# Side-chain requirements of an antibody Fv designed against Rof

The target was the transcriptional antiterminator Rof from *Paraglaciecola*: MKCAEQDYIEIACLYKMPIILTLRHGDNVKGVAKDTVYDKHKRECIVLESSTGELSVALTLIQSMQAQEANPHFSLIHFSQ

The starting design was an antibody Fv: VH: EVQLVQSGAEVKKPGSSVKVSCKASGYTFTSHILHWVRQAPGQGLEWIGEIYPKDGTTNYNQKFKDRATLTVDKSTSTAYMELSSLRSEDTAVYYCARFSLDSETYILKMIWGQGTLVTVSS VL: DIQMTQSPSSVSASVGDRVTITCKASQGIDGDLAWYQQKPGKSPKLLIYALISLLSGVPSRFSDSGSGTDFTLTISSLQPEDFATYFCQQFYKNTGTFGGGTKVEIK

A model of the two together, with the target as the first chain:
């Protein structure tokens, strides 16, 4: 993940943006961006707040991030792998 | 519901080829990576490779890269695994599989085809 | 290719025992690892994929740990339904090799 791509993750978390993540295998995860953390495997993850609770997704599993609402920062970011 | 339905059992002679099909339903076929895995009788699991049906991108286990070919037919939502130069050691059940994340519960599962027995004997 | 060495190949245990299964990768895999349970005559069942979510249909007695090359699956209190064969699989950089499996048998 490039530095510029990492910045969008941080922006989404800073502004608590509702987002949709498309995962490497094709499924989507929907939630409010909350924070980034290191998991028990020492991987950087984004934490989302979803309707069923908190989710943690490793950044390397994310293919793309879409903003659910219009904002001045981004609409759709594709992550390099 | 997501389903993966595979072609029927095959008996093959050494040196021949086999082509196993995996027909997908219940989801957008082009949106998910499909994996191919085999298991010889009484043995462990072997990953053959994966294919992304949207653009046909493939990744293979190096053990199989010279003999296995993964393809898709988007019009029929069907994936294919072809294995050439068959040997008795290729006798196994062959599976197609995909990850499936439930959009409401976020429970992650693996959806498997029913398996295709390929027997290689003289 | 990345080789996954799984140990032990089998273990005999009683209900209530703590069981630990280890997978060692031939190189670092950045935690990109899944664990499966397989019972005779059945396809494998995904238990844990390390890169996503604690929300699972898998009982809380199953947990994973590790980083770099060394990874473990722990069953904190073995139940009758847990007697099965367990596999790890890595997905680092578009690969997908499996470990050799660990058969957990009733003592």
């Amino acid at each position: 993940m490039k530095c510029a791509e990492q910045d969008y993750i941080e922006i989404a978390c800073l502004y608590k943006m509702p987002i949709i993540l498309t995962l490497r295998h094709g499924d989507n995860v929907k939630g409010v961006a909350k924070d980034t953390v290191y998991d028990k495997h020492k991987r950087e993850c984004i934490v989302l707040e979803s309707s069923t609770g908190e989710l943690s997704v490793a950044l390397t599993l994310i293919q793309s991030m879409q903003a659910q609402e219009a904002n001045p920062h981004f609409s759709l970011i594709h992550f390099s792998q | 519901e997501v389903q993966l339905v595979q072609s029927g059992a095959e008996v093959k002679k050494p040196g021949s080829s086999v082509k196993v099909s995996c027909k997908a339903s219940g989801y957008t076929f082009t949106s998910h990576i499909l994996h191919w895995v085999r298991q010889a009788p009484g043995q462990g699991l072997e990953w053959i490779g994966e294919i992304y049906p949207k653009d046909g991108t493939t990744n293979y286990n190096q053990k199989f890269k010279d003999r296995a070919t993964l393809t898709v037919d988007k019009s029929t939502s069907t994936a294919y695994m072809e294995l050439s130069s068959l040997r008795s050691e290729d006798t196994a059940v062959y599976y197609c599989a995909r990850f499936s994340l439930d959009s409401e519960t976020y429970i992650l599962k693996m959806i498997w085809g029913q398996g295709t027995l390929v027997t290689v004997s003289s | 290719d990345i080789q996954m060495t799984q140990s032990p190949s089998s273990v005999s245990a009683s209900v209530g025992d703590r069981v630990t299964i280890t997978c060692k990768a031939s190189q670092g895999i950045d935690g990109d690892l899944a664990w499966y349970q397989q019972k005779p005559g059945k396809s494998p069942k995904l238990l844990i994929y390390a890169l996503i979510s604690l929300l699972s249909g898998v009982p809380s007695r199953f947990s994973d740990s590790g980083s770099g090359t060394d990874f473990t699956l722990t069953i904190s209190s073995l139940q009758p339904e847990d007697f099965a064969t367990y596999f790890c699989q890595q997905f680092y950089k578009n690969t997908g090799t499996f470990g050799g499996g660990t058969k957990v048998e009733i003592k």

The site lay mainly on strands and loops, spanning Leu23 to Lys30, Asp39 to Arg43 and Leu48 to Ala58, and extended to helical Thr60 and Leu61. Initially, VH covered His25, Asp27 and Val29, while VL paired with the backbone of Ser56 and Ala58 and reached Arg24, Lys40, His41 and Arg43.

All structures and binding outcomes came from prediction, not measurement. Numbering is sequential along each chain; binder residues are marked VH or VL, and unmarked residues are the target's. Each step was compared with the baseline, the best design up to that point.

## 1. VH Ser100Arg, VL Leu51Met and VL Leu54Ile

These substitutions rendered the Fv a more potent predicted binder than the starting design. In CDR-L2, VL Met51 kept leucine's contacts with Arg43, Ala58 and Leu61 and added Thr60, plausibly through its longer, flexible side chain. VL Ile54 newly met Leu55, whereas VH Arg100 only grazed Asp27. CDR-H3 also gained backbone hydrogen bonds, from VH Ser103 to Lys30 and VH Glu104 to Thr52. All three substitutions were carried forward, their separate contributions unresolved.

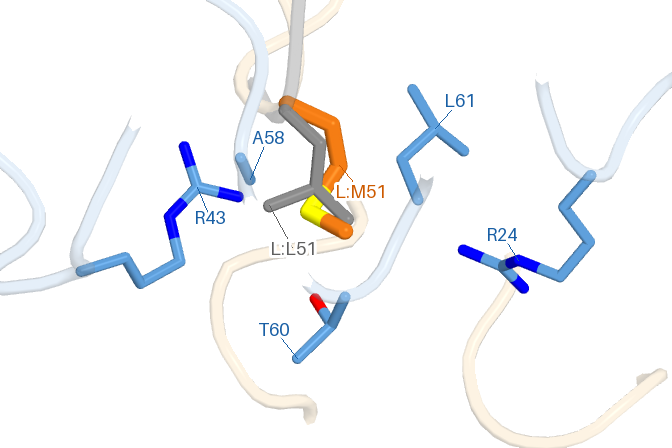
VL Leu51Met near Arg43, Ala58, Thr60 and Leu61, with the old side chain gray, the new one orange and target residues blue. These views use one predicted model apiece and draw its polar contacts as dashes; the discussion ignores those that don't recur across predictions.

## 2. VH Ser31Asn, VH Asp102Asn and VH Tyr106Phe

With these included, the binder was expected to underperform the baseline. VH Tyr106 had lain against Val29, Ser50 and Gly53 to Leu55 while hydrogen-bonding to the Lys30 backbone. Phenylalanine, lacking the hydroxyl, kept most of the packing but lost that bond, and VH Ser103 also released Lys30. The other two positions made little or no contact.

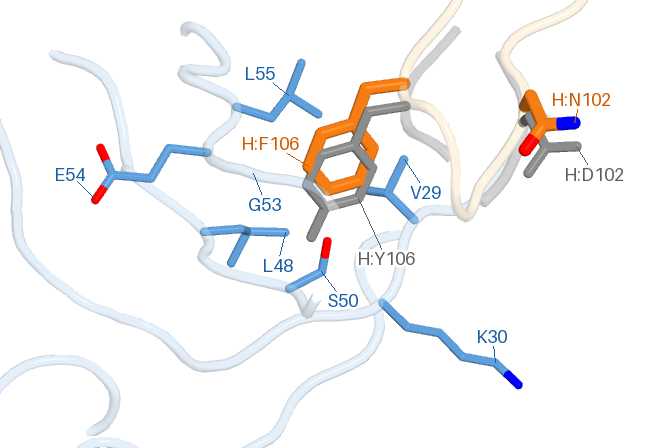
VH Tyr106Phe and VH Asp102Asn with Val29, Lys30, Ser50 and Leu55.

## 3. VH Tyr106Phe and VL Met51Leu

Per the model, this pair probably lowered affinity greatly. The ring kept its packing, but both hydrogen bonds to Lys30 disappeared, and VL Leu51 fell short of Thr60. Weakening two separate patches may have compounded the cost.

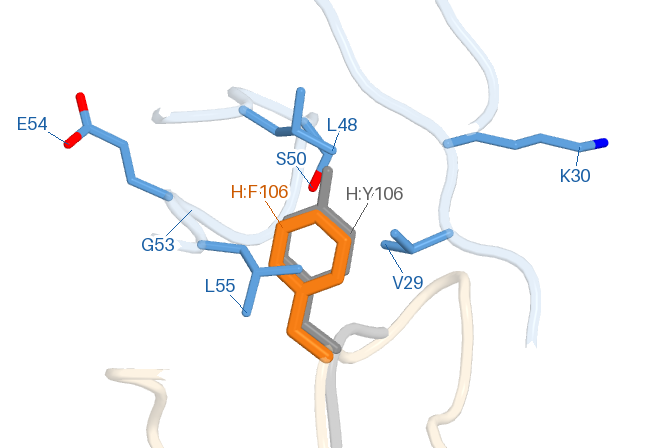
VH Tyr106Phe with Val29, Lys30, Ser50 and Leu55.

## 4. VH Tyr106Asn and VL Gly31Ser

Upon these substitutions, the modelled complex formed far less readily. No reliable pose emerged, leaving only the former contacts to interpret. Asparagine probably could not replace the ring's broad packing surface, and serine may have constrained the backbone through which VL Gly31 had bonded to Arg43.

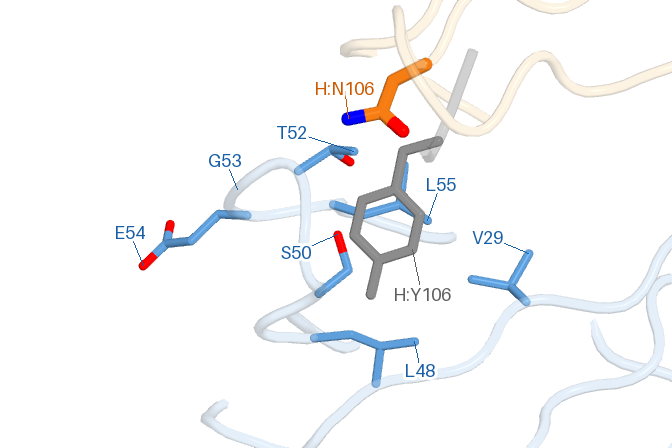
VH Tyr106Asn with Val29, Ser50 and Leu55.

## 5. VH Tyr106Arg and VL Asp32Ser

For this pair, the computed verdict was strongly unfavorable. The Fv could not be placed with confidence. Arginine put a flexible cation where a ring had covered Val29 and Leu55, while serine removed the charge that had paired VL Asp32 with Arg24. Either could have been responsible.

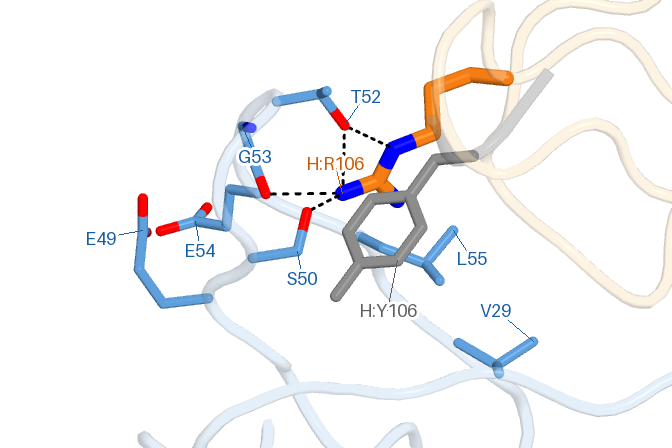
VH Tyr106Arg with Val29, Ser50, Glu54 and Leu55.

## 6. VH Phe99Tyr, VH Arg100Phe and VL Leu55Glu

With these changes, the predicted complex seemed more loosely bound. VH Tyr99 still rested on His25 and VH Phe100 merely brushed Asp27, but neighboring CDR-H3 residues lost contacts with Val29, Lys30 and Thr52. VL Glu55 gave up leucine's faint contact with Glu54, perhaps through repulsion between carboxylates.

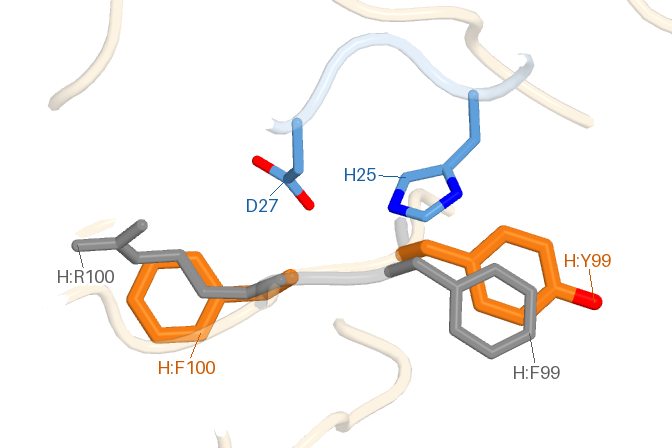
VH Phe99Tyr and VH Arg100Phe with His25 and Asp27.

## 7. VH Ser103Met and VL Asp30Ser

These substitutions were predicted to render the binder far less potent. Its placement became uncertain. VH Ser103 had bonded backbone to backbone with Lys30, a close approach that bulkier methionine may have hindered. VL Asp30 had only skimmed Arg43, although its charge might have attracted that residue.

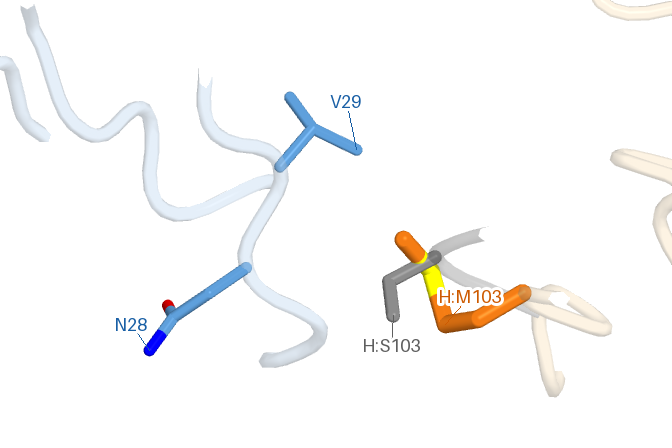
VH Ser103Met with Asn28 and Val29, the old binder superposed on the new pose.

## 8. VH Asp102Asn, VH Tyr106Phe and VL Met51Ala

Carrying these three, the binder was expected to fall far below the baseline. VL Ala51 preserved the backbone bond to Ala58 but none of methionine's packing, as suited so short a side chain. VH Phe106 lost Val29, and both Lys30 bonds vanished. VH Asn102, like the aspartate, made no stable contact.

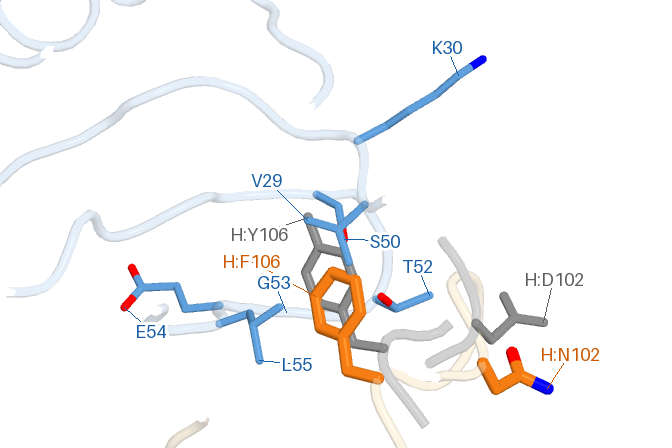
VH Tyr106Phe and VH Asp102Asn with Val29, Lys30, Ser50 and Leu55.

## 9. VH Thr105Asn and VH Tyr106Phe

According to the model, this pair probably reduced affinity sharply. VH Asn105 remained marginal to Thr52, while the ring left Val29, both Lys30 bonds broke and VL Gly31 released Arg43. The recurring loss at Lys30 suggested that this strand helped seat CDR-H3.

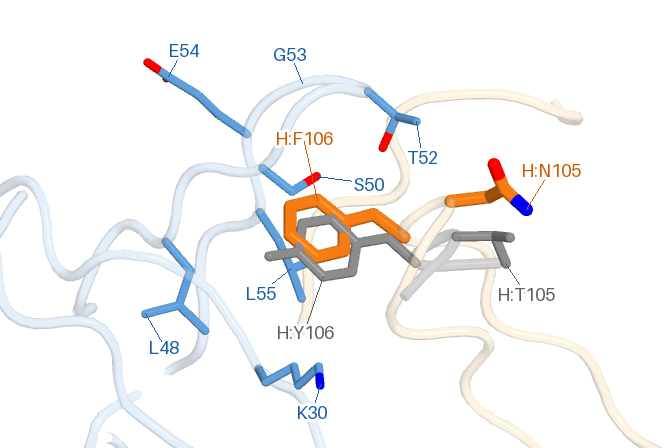
VH Tyr106Phe and VH Thr105Asn with Lys30, Ser50, Thr52 and Leu55.

## 10. VH Ser31Asn, VH Tyr106Phe and VL Leu55Gln

Upon these substitutions, the modelled complex formed more readily. VH Phe106 again lacked tyrosine's hydrogen bond, but this time both its full packing and the bond from VH Ser103 to Lys30 survived. Neutral, polar VL Gln55 lightly touched Gly53 and Glu54, VH Asn31 stayed peripheral, and VL Ile54 left Leu55.

The hydroxyl was thus dispensable in this setting, although the contacts did not explain the gain. All three substitutions entered the baseline.

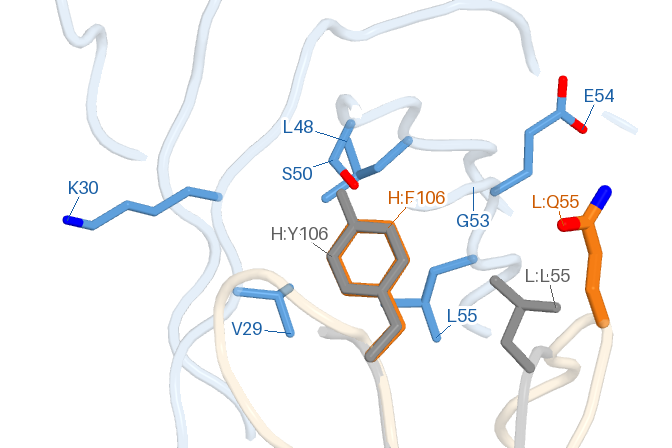
VH Tyr106Phe and VL Leu55Gln with target Val29, Lys30, Gly53, Glu54 and Leu55.

## 11. VH Ser103Met, VL Gly31Tyr and VL Gln55His

Here the predicted binding verdict was strongly unfavorable. VH Met103 found Val29 and Thr52 but left Lys30, VL Tyr31 leaned on His41 and Arg43, and VL His55 made no lasting contact. The pose shifted, breaking the backbone bond between VH Ile33 and His25. The larger side chains may have won local packing at the expense of overall fit.

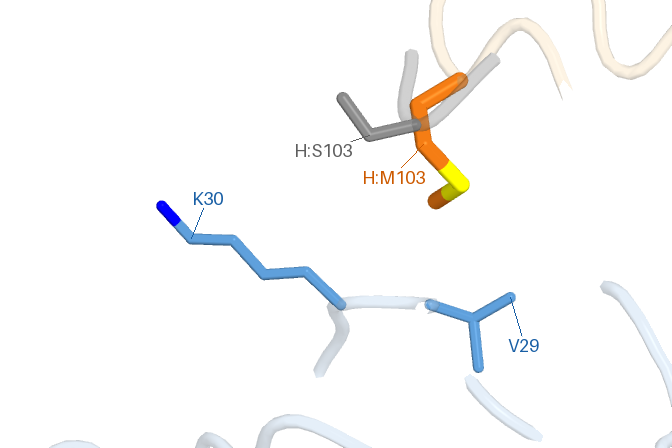
VH Ser103Met with Val29 and Lys30, the old binder superposed on the new pose.

## 12. VH Phe99Asn, VL Tyr49Val and VL Ile52Leu

With these substitutions, the computed complex seemed much more loosely bound. No dependable arrangement was found. VH Phe99 had covered His25, VL Tyr49 had met Leu61, and VL Ile52 had bridged Leu55 and Leu61. Removing two rings and moving a branch point probably spoiled that packing.

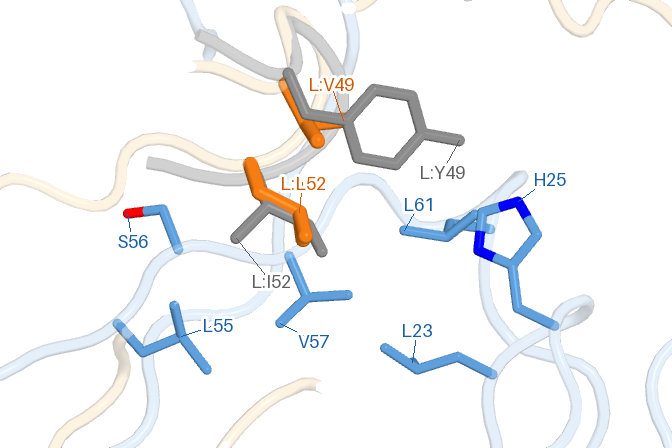
VL Ile52Leu and VL Tyr49Val with Leu23, Leu55, Val57 and Leu61.

## 13. VH His32Tyr, VH Thr105Asn and VL Met51Leu

This set rendered the binder far less potent in the prediction. The two VH replacements kept their predecessors' contacts, yet the backbone bonds from VH Ile33 to His25 and VH Ser103 to Lys30 were lost. VL Leu51 exchanged Thr60 for Arg43, again suggesting that methionine better reached the helix.

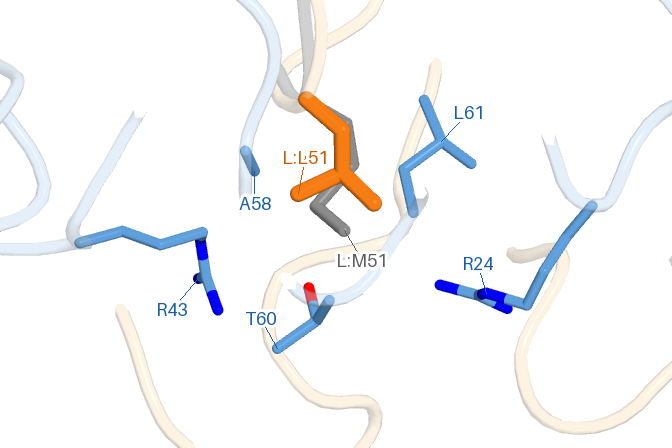
VL Met51Leu with Arg43, Ala58, Thr60 and Leu61.

## 14. VH Leu101Arg and VL Ile52Glu

With this pair included, the binder was expected to underperform the baseline badly. Its binding geometry was unresolved. Both original side chains had touched Leu55, with VH Leu101 also against Asp27 and Val29 and VL Ile52 against Leu61. Burying charges on this largely hydrophobic surface probably carried a heavy desolvation cost.

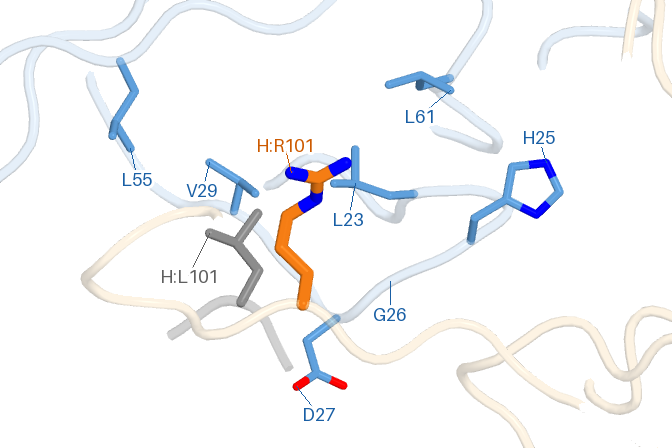
VH Leu101Arg with Asp27, Val29, Leu55 and Leu61.

## 15. VH His32Asn and VL Met51Asp

Per the model, these substitutions probably caused a large drop in affinity. VH Asn32 gained hydrogen bonds to His25 and Asp27, and VL Asp51 formed a salt bridge with Arg43. However, packing against Thr60 and Leu61 disappeared, VL Asp32 lost Arg24, and VH Phe106 left Val29. The new polar contacts apparently could not compensate.

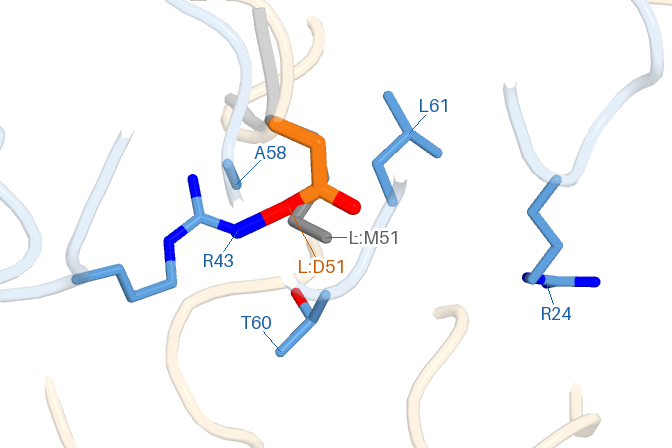
VL Met51Asp with Arg24, Arg43, Thr60 and Leu61.

## 16. VH Tyr52Lys and VH Glu104Asp

Upon these substitutions, the complex was predicted to form more readily. The shorter VH Asp104 kept the backbone bond to Thr52 but lost another to Ser50 and the salt bridge with Lys30. VH Ser103 now held the Lys30 backbone through its hydroxyl, VH Phe106 traded Ser50 for Thr52, and VL Ile54 regained Leu55.

The loop may have settled more comfortably, though an indirect effect of VH Lys52, which like the tyrosine made no stable contact, could not be excluded. Both substitutions joined the baseline.

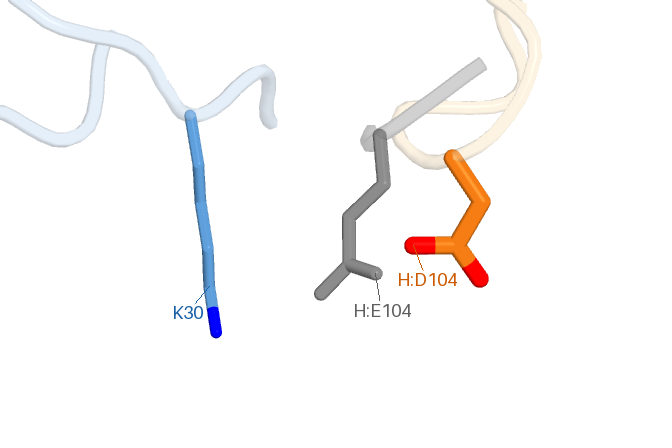
VH Glu104Asp with Lys30.

## 17. VH Phe99Tyr and VH Thr105Phe

For this pair, the computed verdict was strongly unfavorable. No trustworthy pose was available to explain it. VH Tyr99 had preserved packing against His25 in step 6, which cast some suspicion on the bulky VH Phe105, where threonine had only grazed Thr52.

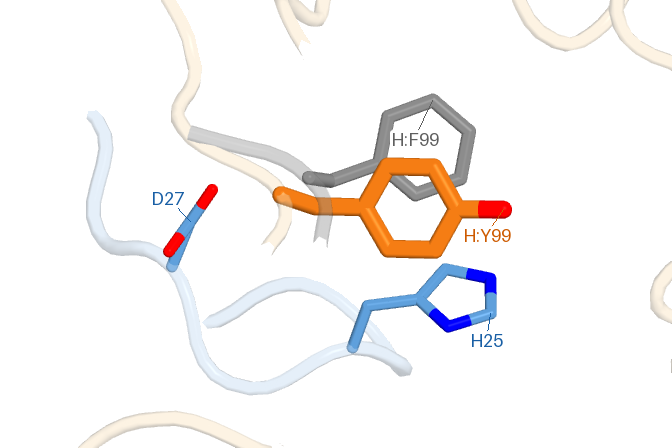
VH Phe99Tyr with His25 and Asp27.

## The resulting design and the target's preferences

The best design came from step 16 and was predicted to bind far better than the start. It combined VH Ser31Asn, Tyr52Lys, Ser100Arg, Glu104Asp and Tyr106Phe with VL Leu51Met, Leu54Ile and Leu55Gln.

Its sequence was: VH: EVQLVQSGAEVKKPGSSVKVSCKASGYTFTNHILHWVRQAPGQGLEWIGEIKPKDGTTNYNQKFKDRATLTVDKSTSTAYMELSSLRSEDTAVYYCARFRLDSDTFILKMIWGQGTLVTVSS VL: DIQMTQSPSSVSASVGDRVTITCKASQGIDGDLAWYQQKPGKSPKLLIYAMISIQSGVPSRFSDSGSGTDFTLTISSLQPEDFATYFCQQFYKNTGTFGGGTKVEIK

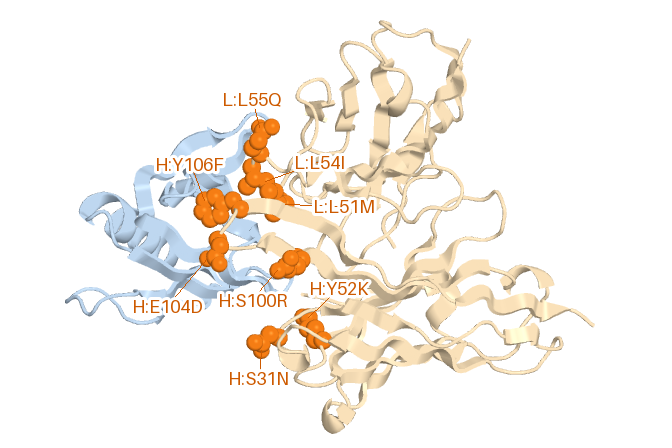
The final complex, with the target pale blue, the binder pale orange and side chains differing from the start as orange spheres.

Because substitutions always came in groups, preferences at single positions remained inferences. The predictions favored a hydrophobic center: an aromatic ring at VH 106 over Val29 and Leu55, leucine at VH 101, isoleucines at VL 52 and VL 54, and methionine at VL 51 reaching Thr60 and Leu61. Rings at VH 99 and VL 49 covered His25 and Leu61, respectively.

Around this center, the favored design kept salt bridges from VH Arg98 to Asp27, VL Asp32 to Arg24 and VL Asp64 to Lys40. It also held the target backbone at His25, Lys30, Ser56 and Ala58, and retained small residues at VH 103 and VL 31. The predictions argued against charging or shrinking the hydrophobic side chains, enlarging those small residues, and gaining local contacts at the cost of the hydrogen bonds that seated the loops.